Interviewer: The target is an Hpt domain-containing protein from Actinomycetota: MGAPTVTTVFDPSAVHRLEADTQSEPFVRTLVGTYQRMLAPRVDRLVDAVLASDAEQALDAALSLKVSSIMTGATELAEIATFVVDDLRNNDLPSARSQALLLPGAALRARAALDVYFGPPDRESEPVAQESTDSIR

The starting binder is a nanobody: QVQLQESGGGLVQAGGSLRLSCAASGNTSSINIMGWYRQAPGKEREFVAGISDLVIVYADSVKGRFTISRDNAKNTVYLQMNSLKPEDTAVYYCAAITTIRTGAYWGQGTQVTVSS

Predicted starting complex, target first:
Amino acid sequence: MGAPTVTTVFDPSAVHRLEADTQSEPFVRTLVGTYQRMLAPRVDRLVDAVLASDAEQALDAALSLKVSSIMTGATELAEIATFVVDDLRNNDLPSARSQALLLPGAALRARAALDVYFGPPDRESEPVAQESTDSIR
Amino acid sequence: QVQLQESGGGLVQAGGSLRLSCAASGNTSSINIMGWYRQAPGKEREFVAGISDLVIVYADSVKGRFTISRDNAKNTVYLQMNSLKPEDTAVYYCAAITTIRTGAYWGQGTQVTVSS
């Protein structure tokens, strides 16, 4: 019926929507920069949790990756994370594993696309306004 | 639909403190970003502080004096405002940005007045 859809790695319209909705370029820049910096370790934790059959940790990590990927326009990652969430909720661990193993390659592609769009951080410059999210008090 | 209700505004002397709250109701599970904005008379609305799962960001004019936080169990975001200045006088608005639709949801606003 329909042809296979090629998933876009990065959709810049998501960033444009964030800029319009937040009315704050510094917020969007910090959000995307933090997403890029944390992407590899977050993907590694998710993959490890799925391979270890730790469904609770895997679901939490997959939901976090899905939401942040949607907001930043990392559409390929968002789609894969969505499939992992759905598989975990259906207790389809073999499928969740197959999907999770796609994440490292997708993360590299997403990071590269965002680097092109924003430019990589200057290694000689320190992040000025970056603040870590505190624990819930 | 998401509904936002601000509270905690009022009159305070310069140097004082005030804590704003914004309670979200409705489809709150779709909320990703919450923020505080303010609009002084005759000025455009400006960003004050925003919070998401990944980051907290402040406008330069409030950094070090204001703290945004949230309580996910109550679907509430707070703005602790310390060392208030007359130029902080404005209507403060809460906003929520969701993963499922374009456009922010806005509260009605709460007046903050800082007297000299």
């Amino acid at each position: 019926m329909g042809a296979p859809t090629v998933t876009t790695v990065f959709d810049p319209s998501a960033v444009h929507r964030l800029e319009a909705d937040t009315q704050s370029e510094p917020f969007v820049r910090t959000l995307v920069g933090t997403y890029q910096r944390m992407l590899a370790p977050r993907v590694d934790r998710l993959v490890d949790a799925v391979l270890a059959s730790d469904a609770e940790q895997a679901l939490d990590a997959a939901l976090s990756l899905k939401v942040s990927s949607i907001m930043t326009g990392a559409t390929e990652l968002a789609e894969i994370a969505t499939f992992v969430v759905d598989d975990l909720r259906n207790n389809d661990l073999p499928s969740a594993r197959s999907q999770a193993l796609l994440l490292p390659g997708a993360a590299l592609r997403a990071r590269a696309a965002l680097d092109v769009y924003f430019g990589p951080p200057d290694r000689e410059s320190e992040p000025v306004a970056q603040e870590s999210t505190d624990s819930i008090r | 639909q998401v509904q936002l209700q601000e509270s905690g505004g009022g009159l305070v002397q310069a140097g004082g403190s005030l804590r704003l709250s914004c309670a979200a109701s409705g489809n709150t599970s779709s909320i990703n970003i919450m923020g505080w904005y303010r609009q002084a008379p005759g000025k455009e609305r400006e960003f004050v502080a925003g919070i998401s799962d990944l980051v907290i960001v402040y406008a330069d004019s409030v950094k070090g004096r204001f703290t945004i936080s949230r309580d996910n169990a109550k679907n509430t975001v707070y703005l602790q405002m310390n060392s208030l200045k007359p130029e902080d006088t404005a209507v403060y608005y809460c906003a929520a940005i969701t993963t499922i639709r374009t456009g922010a949801y806005w509260g009605q606003g709460t007046q903050v007045t800082v007297s000299s």

Both chains are numbered sequentially, without an antibody scheme. What is the site like?

Designer: It is mostly helical, with the target's hydrophobic Phe27, Leu31, Tyr35, Val67 and Met71 flanked by polar Asp21 and Thr22. All three nanobody CDRs reach it, as do framework residues Tyr37 and Phe47. Every structure and outcome here is computed, with no binding measured. Mutated residues are always the nanobody's, and their contacts the target's.

Interviewer: Take Ile33→Val + Ile97→Pro. Ile33 in CDR1 rests on Phe27 and Met71, and Ile97 in CDR3 on Asp21 and Thr22. Does this compromise binding?

Designer: Yes, severely, by prediction, and no reliable pose emerges. Valine shortens a hydrophobic contact and proline constrains the backbone; either might be responsible.

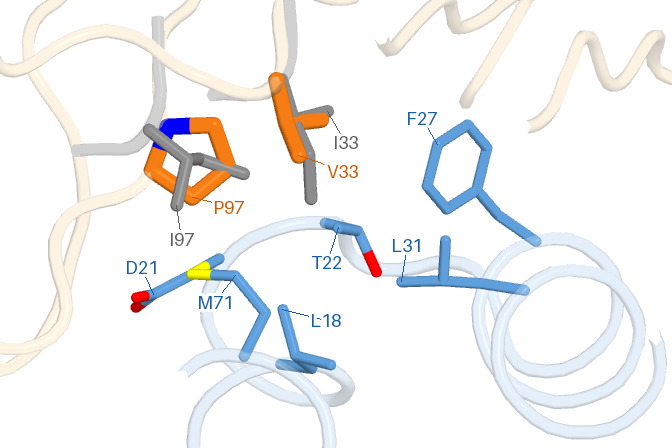
Ile33→Val + Ile97→Pro, overlaid on the earlier pose near the target's Asp21, Thr22, Phe27 and Met71, with old side chains gray, new ones orange and target residues blue. These views use one predicted model apiece and draw its polar contacts as dashes; the text counts only contacts that most of the models share.

Interviewer: How does Tyr58→Leu + Gly103→Tyr stack up against the incumbent, the best design so far? Tyr58 in CDR2 has no stable contact, while Gly103 in CDR3 hydrogen-bonds to Asp21 through its backbone.

Designer: Far behind in the predictions, without a dependable pose. A ring may not fit where glycine approaches Asp21, though losing Tyr58 could also matter.

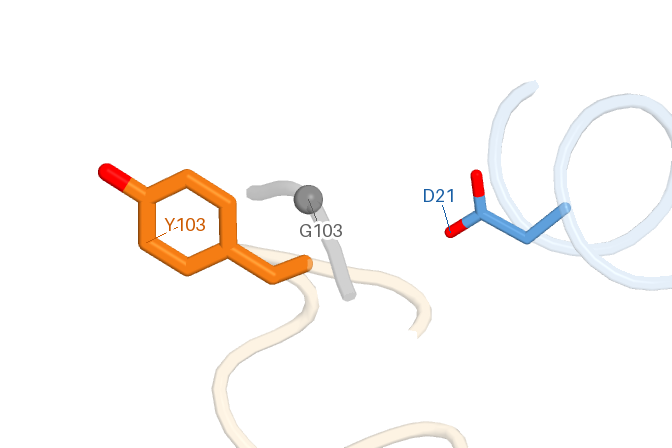
Gly103→Tyr beside the target's Asp21.

Interviewer: Gly50 in CDR2 grazes Phe27, and Ala104 in CDR3 grazes Asp21. Does binding go down with Gly50→Trp + Ala104→Gly?

Designer: Yes, predicted binding falls sharply, and the pose is unresolved. Tryptophan may crowd Phe27, or the extra glycine may loosen CDR3.

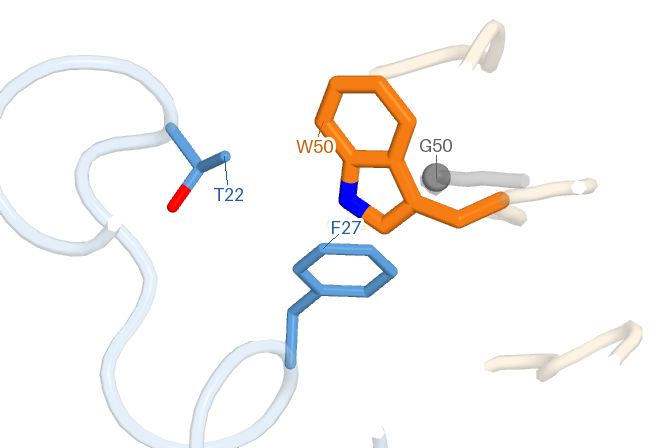
Gly50→Trp near the target's Thr22 and Phe27.

Interviewer: Categorise Val55→Ser + Ile97→His. Val55 in CDR2 lies against Phe27, Thr30, Leu31 and Thr34; Ile97 meets Asp21 and Thr22.

Designer: Strongly affinity-reducing, as modelled, with no trustworthy pose. Both mutations make an aliphatic contact polar, which probably weakens the packing.

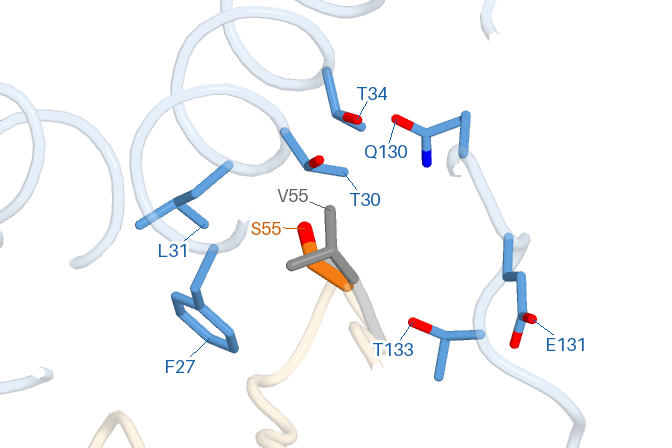
Val55→Ser, overlaid on the earlier pose by the target's Phe27, Thr30, Leu31 and Thr34.

Interviewer: Asn32 in CDR1 touches Val67 and Met71, while Ile56 in CDR2 has no regular partner. Does Asn32→Val + Ile56→Val compromise binding?

Designer: No, predicted binding is about the same, so the starting design stays. The pose shifts, Val32 touches only Met71, and Val56 brushes Val128. Valine may suit this nonpolar patch yet be too short to add anything.

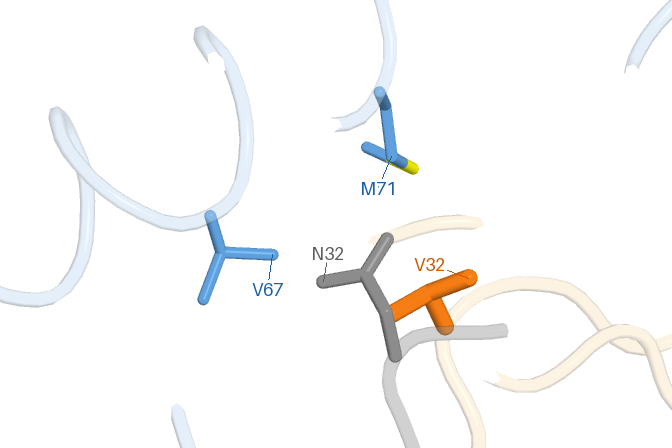
Asn32→Val near the target's Val67 and Met71.

Interviewer: Where does Leu54→Ile + Gly103→Ala stand against the incumbent? Leu54 in CDR2 sits on Leu31 and Tyr35, and Gly103 bonds to Asp21.

Designer: It is predicted to trail badly, and finds no convincing pose. Isoleucine branches nearer the backbone and alanine adds a methyl, so either could upset a close fit.

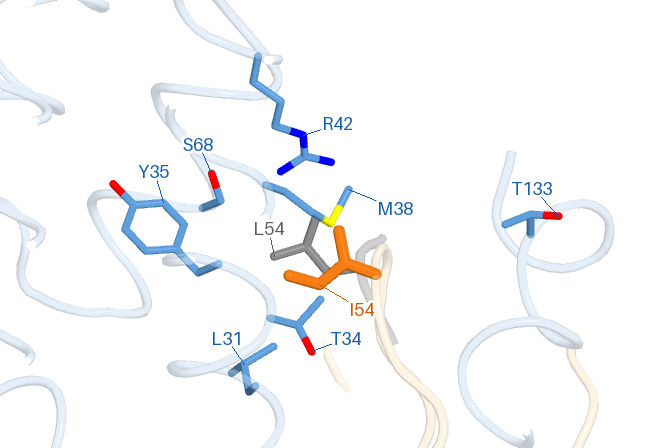
Leu54→Ile near the target's Leu31, Tyr35 and Arg42.

Interviewer: Does binding drop with Asn32→Phe + Thr102→Gly? Asn32 touches Val67 and Met71; Thr102 in CDR3 leans on Arg17.

Designer: No, it is predicted to rise greatly, making this the incumbent. Phe32 spans Leu31, Val67, Ser68 and Met71, while Gly102 only skims Arg17 and Asp21. The nanobody's Ile33 loses Met71. The ring plausibly fills a hydrophobic hollow, although the glycine may contribute too.

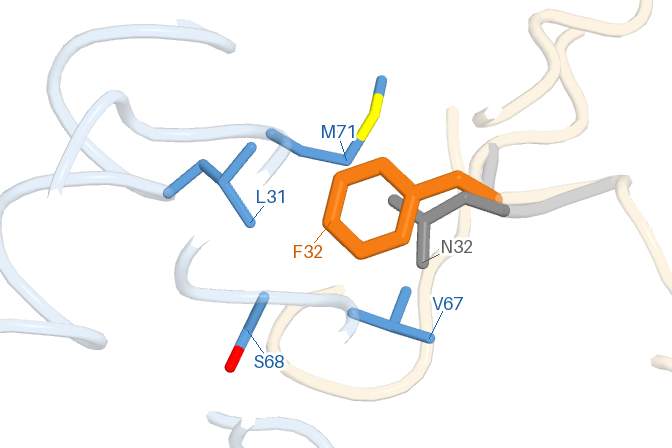
Asn32→Phe among the target's Leu31, Val67, Ser68 and Met71.

Interviewer: In this incumbent, Ile33 rests on Phe27 and Ile56 on Gln130. How would you class Ile33→Ser + Ile56→Thr?

Designer: Heavily affinity-reducing, by prediction. Ser33 hardly reaches Phe27, Thr56 just brushes Gln130 and Glu131, and the nanobody's Phe32 loses Ser68. The smaller, polar side chains probably bury too little surface.

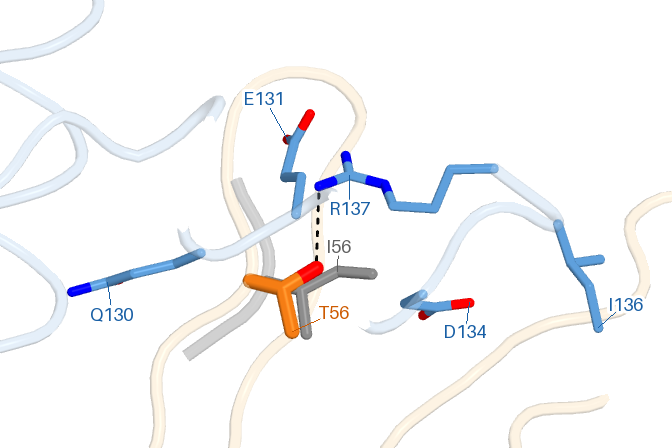
Ile56→Thr near the target's Gln130 and Glu131.

Interviewer: Leu54 contacts Leu31 and Tyr35, and Val57 in CDR2 contacts Phe27 and Thr30. Is binding compromised by Leu54→Gln + Val57→Ile?

Designer: Yes, the predicted loss is large. Gln54 trades its partners for Arg42, and Ile57 meets Pro26 and Phe27. The nanobody's Ile33 gains Leu31, while Phe32 loses Ser68. An amide likely makes a poor substitute for leucine against hydrophobic residues.

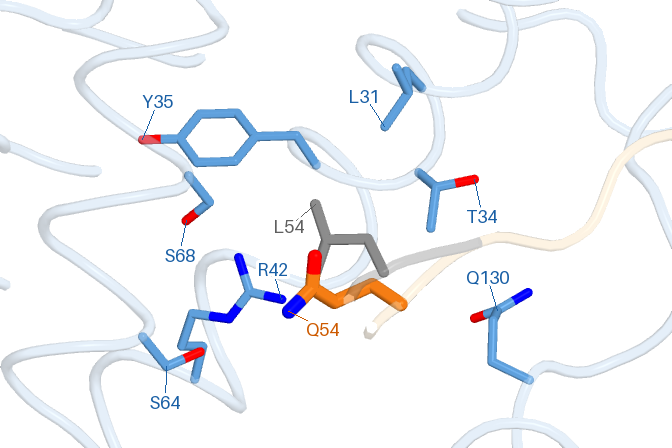
Leu54→Gln near the target's Leu31, Tyr35 and Arg42.

Interviewer: How does Ser52→Thr + Thr99→Phe compare with the incumbent? Ser52 in CDR2 makes a backbone hydrogen bond to Ser132, and Thr99 in CDR3 touches Met71.

Designer: It is computed to be ahead, and becomes the incumbent. Thr52 gives up that bond and settles on Phe27, which the nanobody's Val55 releases. Phe99 covers Val67, Ile70 and Met71. Both add nonpolar contact, so either may explain the gain.

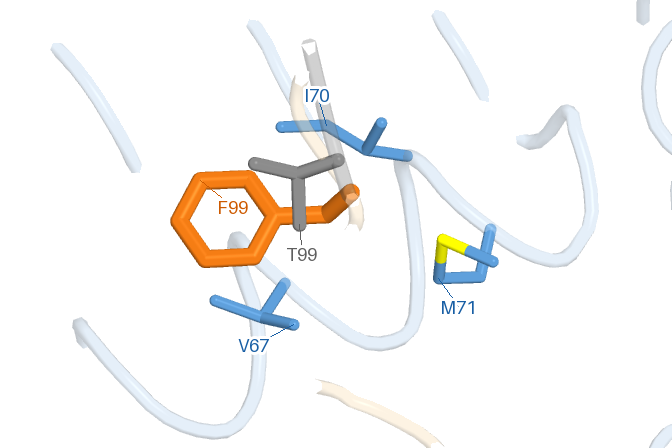
Thr99→Phe by the target's Val67, Ile70 and Met71.

Interviewer: Ile97 still meets Asp21 and Thr22, and Gly103 still bonds to Asp21. Does Ile97→Leu + Gly103→Ser lower binding?

Designer: Yes, predicted binding goes down. The pose moves, Leu97 swaps Thr22 for Met71, and Ser103 makes no lasting contact, though the nanobody's Val55 regains Phe27. Losing the backbone bond may loosen this edge of the interface.

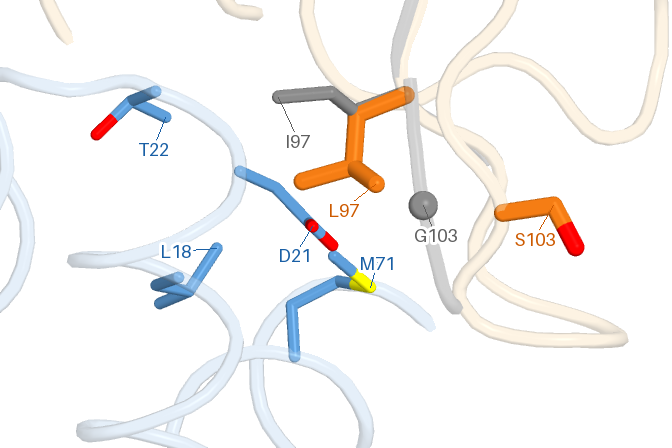
Ile97→Leu + Gly103→Ser near the target's Asp21, Thr22 and Met71.

Interviewer: Categorise Gly50→Phe + Leu54→Phe. Gly50 grazes Phe27, and Leu54 now lies on Leu31, Tyr35 and Arg42.

Designer: Markedly affinity-reducing, as computed. Phe50 reaches Phe27, Thr30 and Leu31, and Phe54 reaches Thr34, Tyr35, Met38, Arg42 and Ser68. But the pose shifts: the nanobody's Tyr37 loses its packing and hydrogen bond with Thr22, and Phe47 loses Ser24. The rings seem to lever the framework away, outweighing new contacts from Asp53 to Ser64 and Ala104 to Asp21.

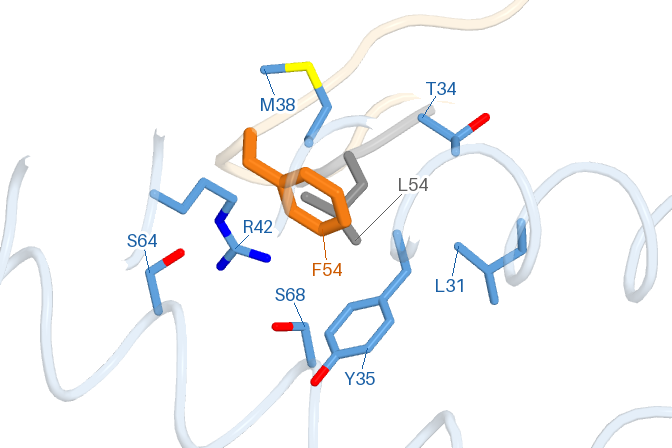
Leu54→Phe near the target's Thr34, Tyr35, Met38 and Arg42.

Interviewer: Phe32 spans Leu31, Val67, Ser68 and Met71, while Val55 touches Thr30, Leu31 and Thr34. Does Phe32→Leu + Val55→Tyr compromise binding?

Designer: Yes, drastically in the prediction, leaving no credible pose. Leucine may underfill the hollow, or tyrosine may be too bulky against the helix.

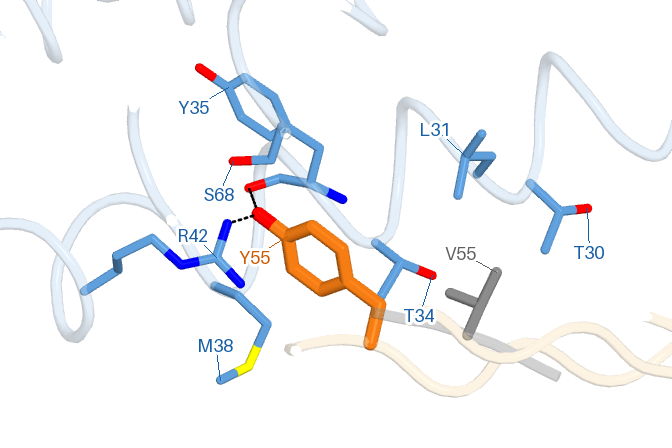
Val55→Tyr near the target's Thr30, Leu31 and Thr34.

Interviewer: How does Phe32→Tyr + Arg101→Gly measure up? Phe32 occupies that same hollow, and Arg101 in CDR3 has no consistent contact.

Designer: Roughly level in predicted binding, so the incumbent stays. Tyr32 keeps phenylalanine's partners, Gly101 remains unengaged, and the nanobody's Asp53 gains a hydrogen bond to Ser64. The hydroxyl appears tolerated.

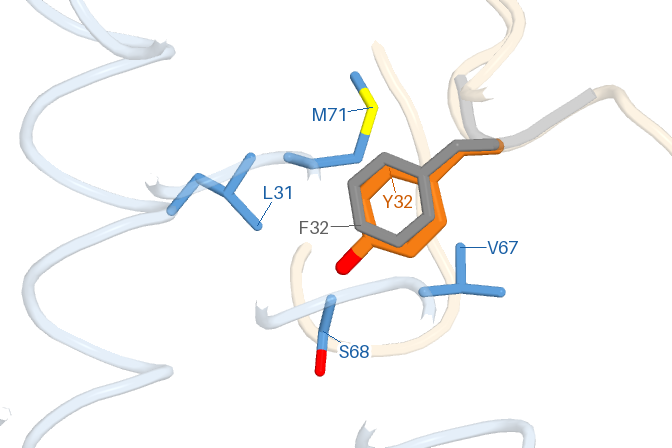
Phe32→Tyr among the target's Leu31, Val67, Ser68 and Met71.

Interviewer: Phe99 covers Val67, Ile70 and Met71, and Ala104 grazes Asp21. Does binding fall after Phe99→Trp + Ala104→Asn?

Designer: No, it is predicted to hold level, and neither mutation is kept. Trp99 adds Lys66. Asn104 presses against Asp21 and hydrogen-bonds to it, but the nanobody's Gly103 loses its own bond there, so the exchange may cancel out.

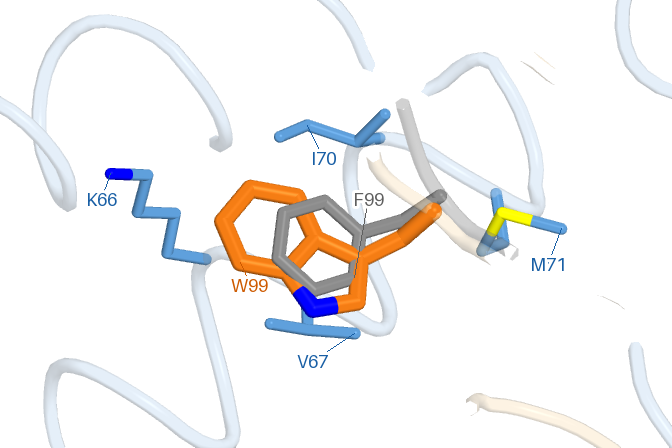
Phe99→Trp by the target's Lys66, Val67, Ile70 and Met71.

Interviewer: Which category fits Phe32→Ser + Leu54→Ile? Phe32 sits between Leu31 and Met71, and Leu54 on Leu31, Tyr35 and Arg42.

Designer: Severely affinity-reducing, by prediction, with no settled pose. Serine presumably leaves the hollow empty, but Ile54 also featured in an earlier large loss and remains suspect.

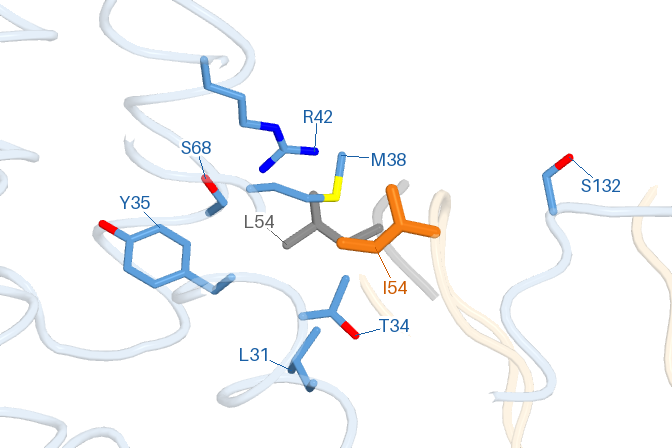
Leu54→Ile near the target's Leu31, Tyr35 and Arg42.

Interviewer: With Phe32 in its hollow and Gly103 bonded to Asp21, does Phe32→Trp + Gly103→Asn compromise binding?

Designer: Yes, modelled binding is much weaker. Trp32 retains phenylalanine's partners, but Asn103 has no stable contact. The nanobody's Thr52 loses Phe27, while Asp53 gains a hydrogen bond to Ser64. Replacing the glycine again looks costly, though tryptophan's bulk cannot be cleared.

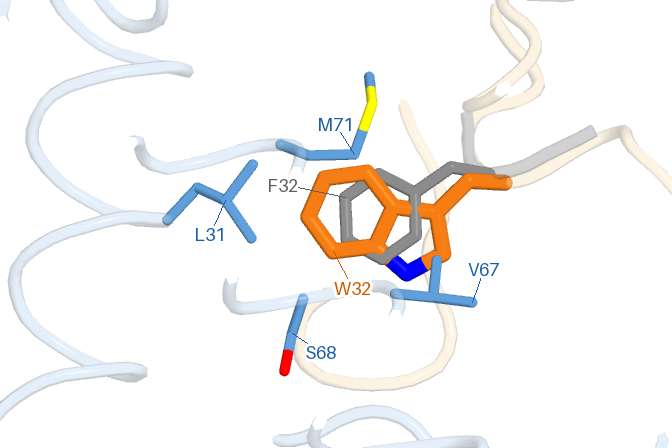
Phe32→Trp among the target's Leu31, Val67, Ser68 and Met71.

Interviewer: Ile33 rests on Phe27, and Gly102 skims Asp21. How does Ile33→Arg + Gly102→Arg fare against the incumbent?

Designer: It is predicted to lag far behind. In a shifted pose, Arg33 meets Thr22 and Phe27, and Arg102 meets Arg17. The nanobody's Thr98 and Arg101 gain backbone hydrogen bonds to Arg17, and Val55 regains Phe27, but Phe32 loses Ser68 and Phe47 loses Phe27. Positive charge may sit poorly in the hydrophobic centre or beside another arginine.

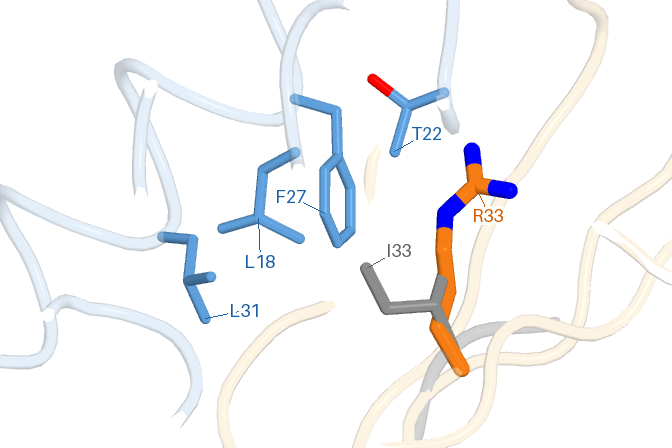
Ile33→Arg near the target's Leu18, Thr22, Phe27 and Leu31.

Interviewer: Which design is best overall?

Designer: The one carrying Asn32→Phe + Thr102→Gly + Ser52→Thr + Thr99→Phe. Its modelled interface is confident, and its predicted binding far exceeds the start's: QVQLQESGGGLVQAGGSLRLSCAASGNTSSIFIMGWYRQAPGKEREFVAGITDLVIVYADSVKGRFTISRDNAKNTVYLQMNSLKPEDTAVYYCAAITFIRGGAYWGQGTQVTVSS

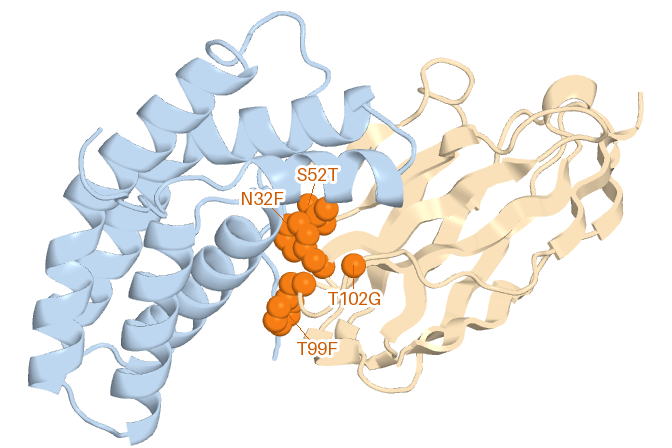
The final complex, with the target pale blue, the nanobody pale orange and side chains that differ from the start as orange spheres.

Interviewer: What does this target want from a binder?

Designer: Mutations came in pairs, so individual preferences are inferred. The predictions favor aromatics over the target's Val67 and Met71: phenylalanine or tyrosine at nanobody position 32, and phenylalanine or tryptophan at 99. Along the target's Phe27-to-Tyr35 stretch, they favor modest, largely nonpolar side chains, namely Ile33, Thr52, Leu54, Val55 and Val57, supported by framework Phe47. At the target's Asp21 and Thr22, they favor keeping the nanobody's Tyr37, Ile97 and Gly103, with glycine at 102 alongside.

They disfavor rings at 50, strongly polar or charged residues at 33, 54 and 55, and reshaping or enlarging Leu54 and Val55. Every variant replacing Gly103 also loses predicted affinity. Added contacts appear to help only when the rest of the interface stays seated.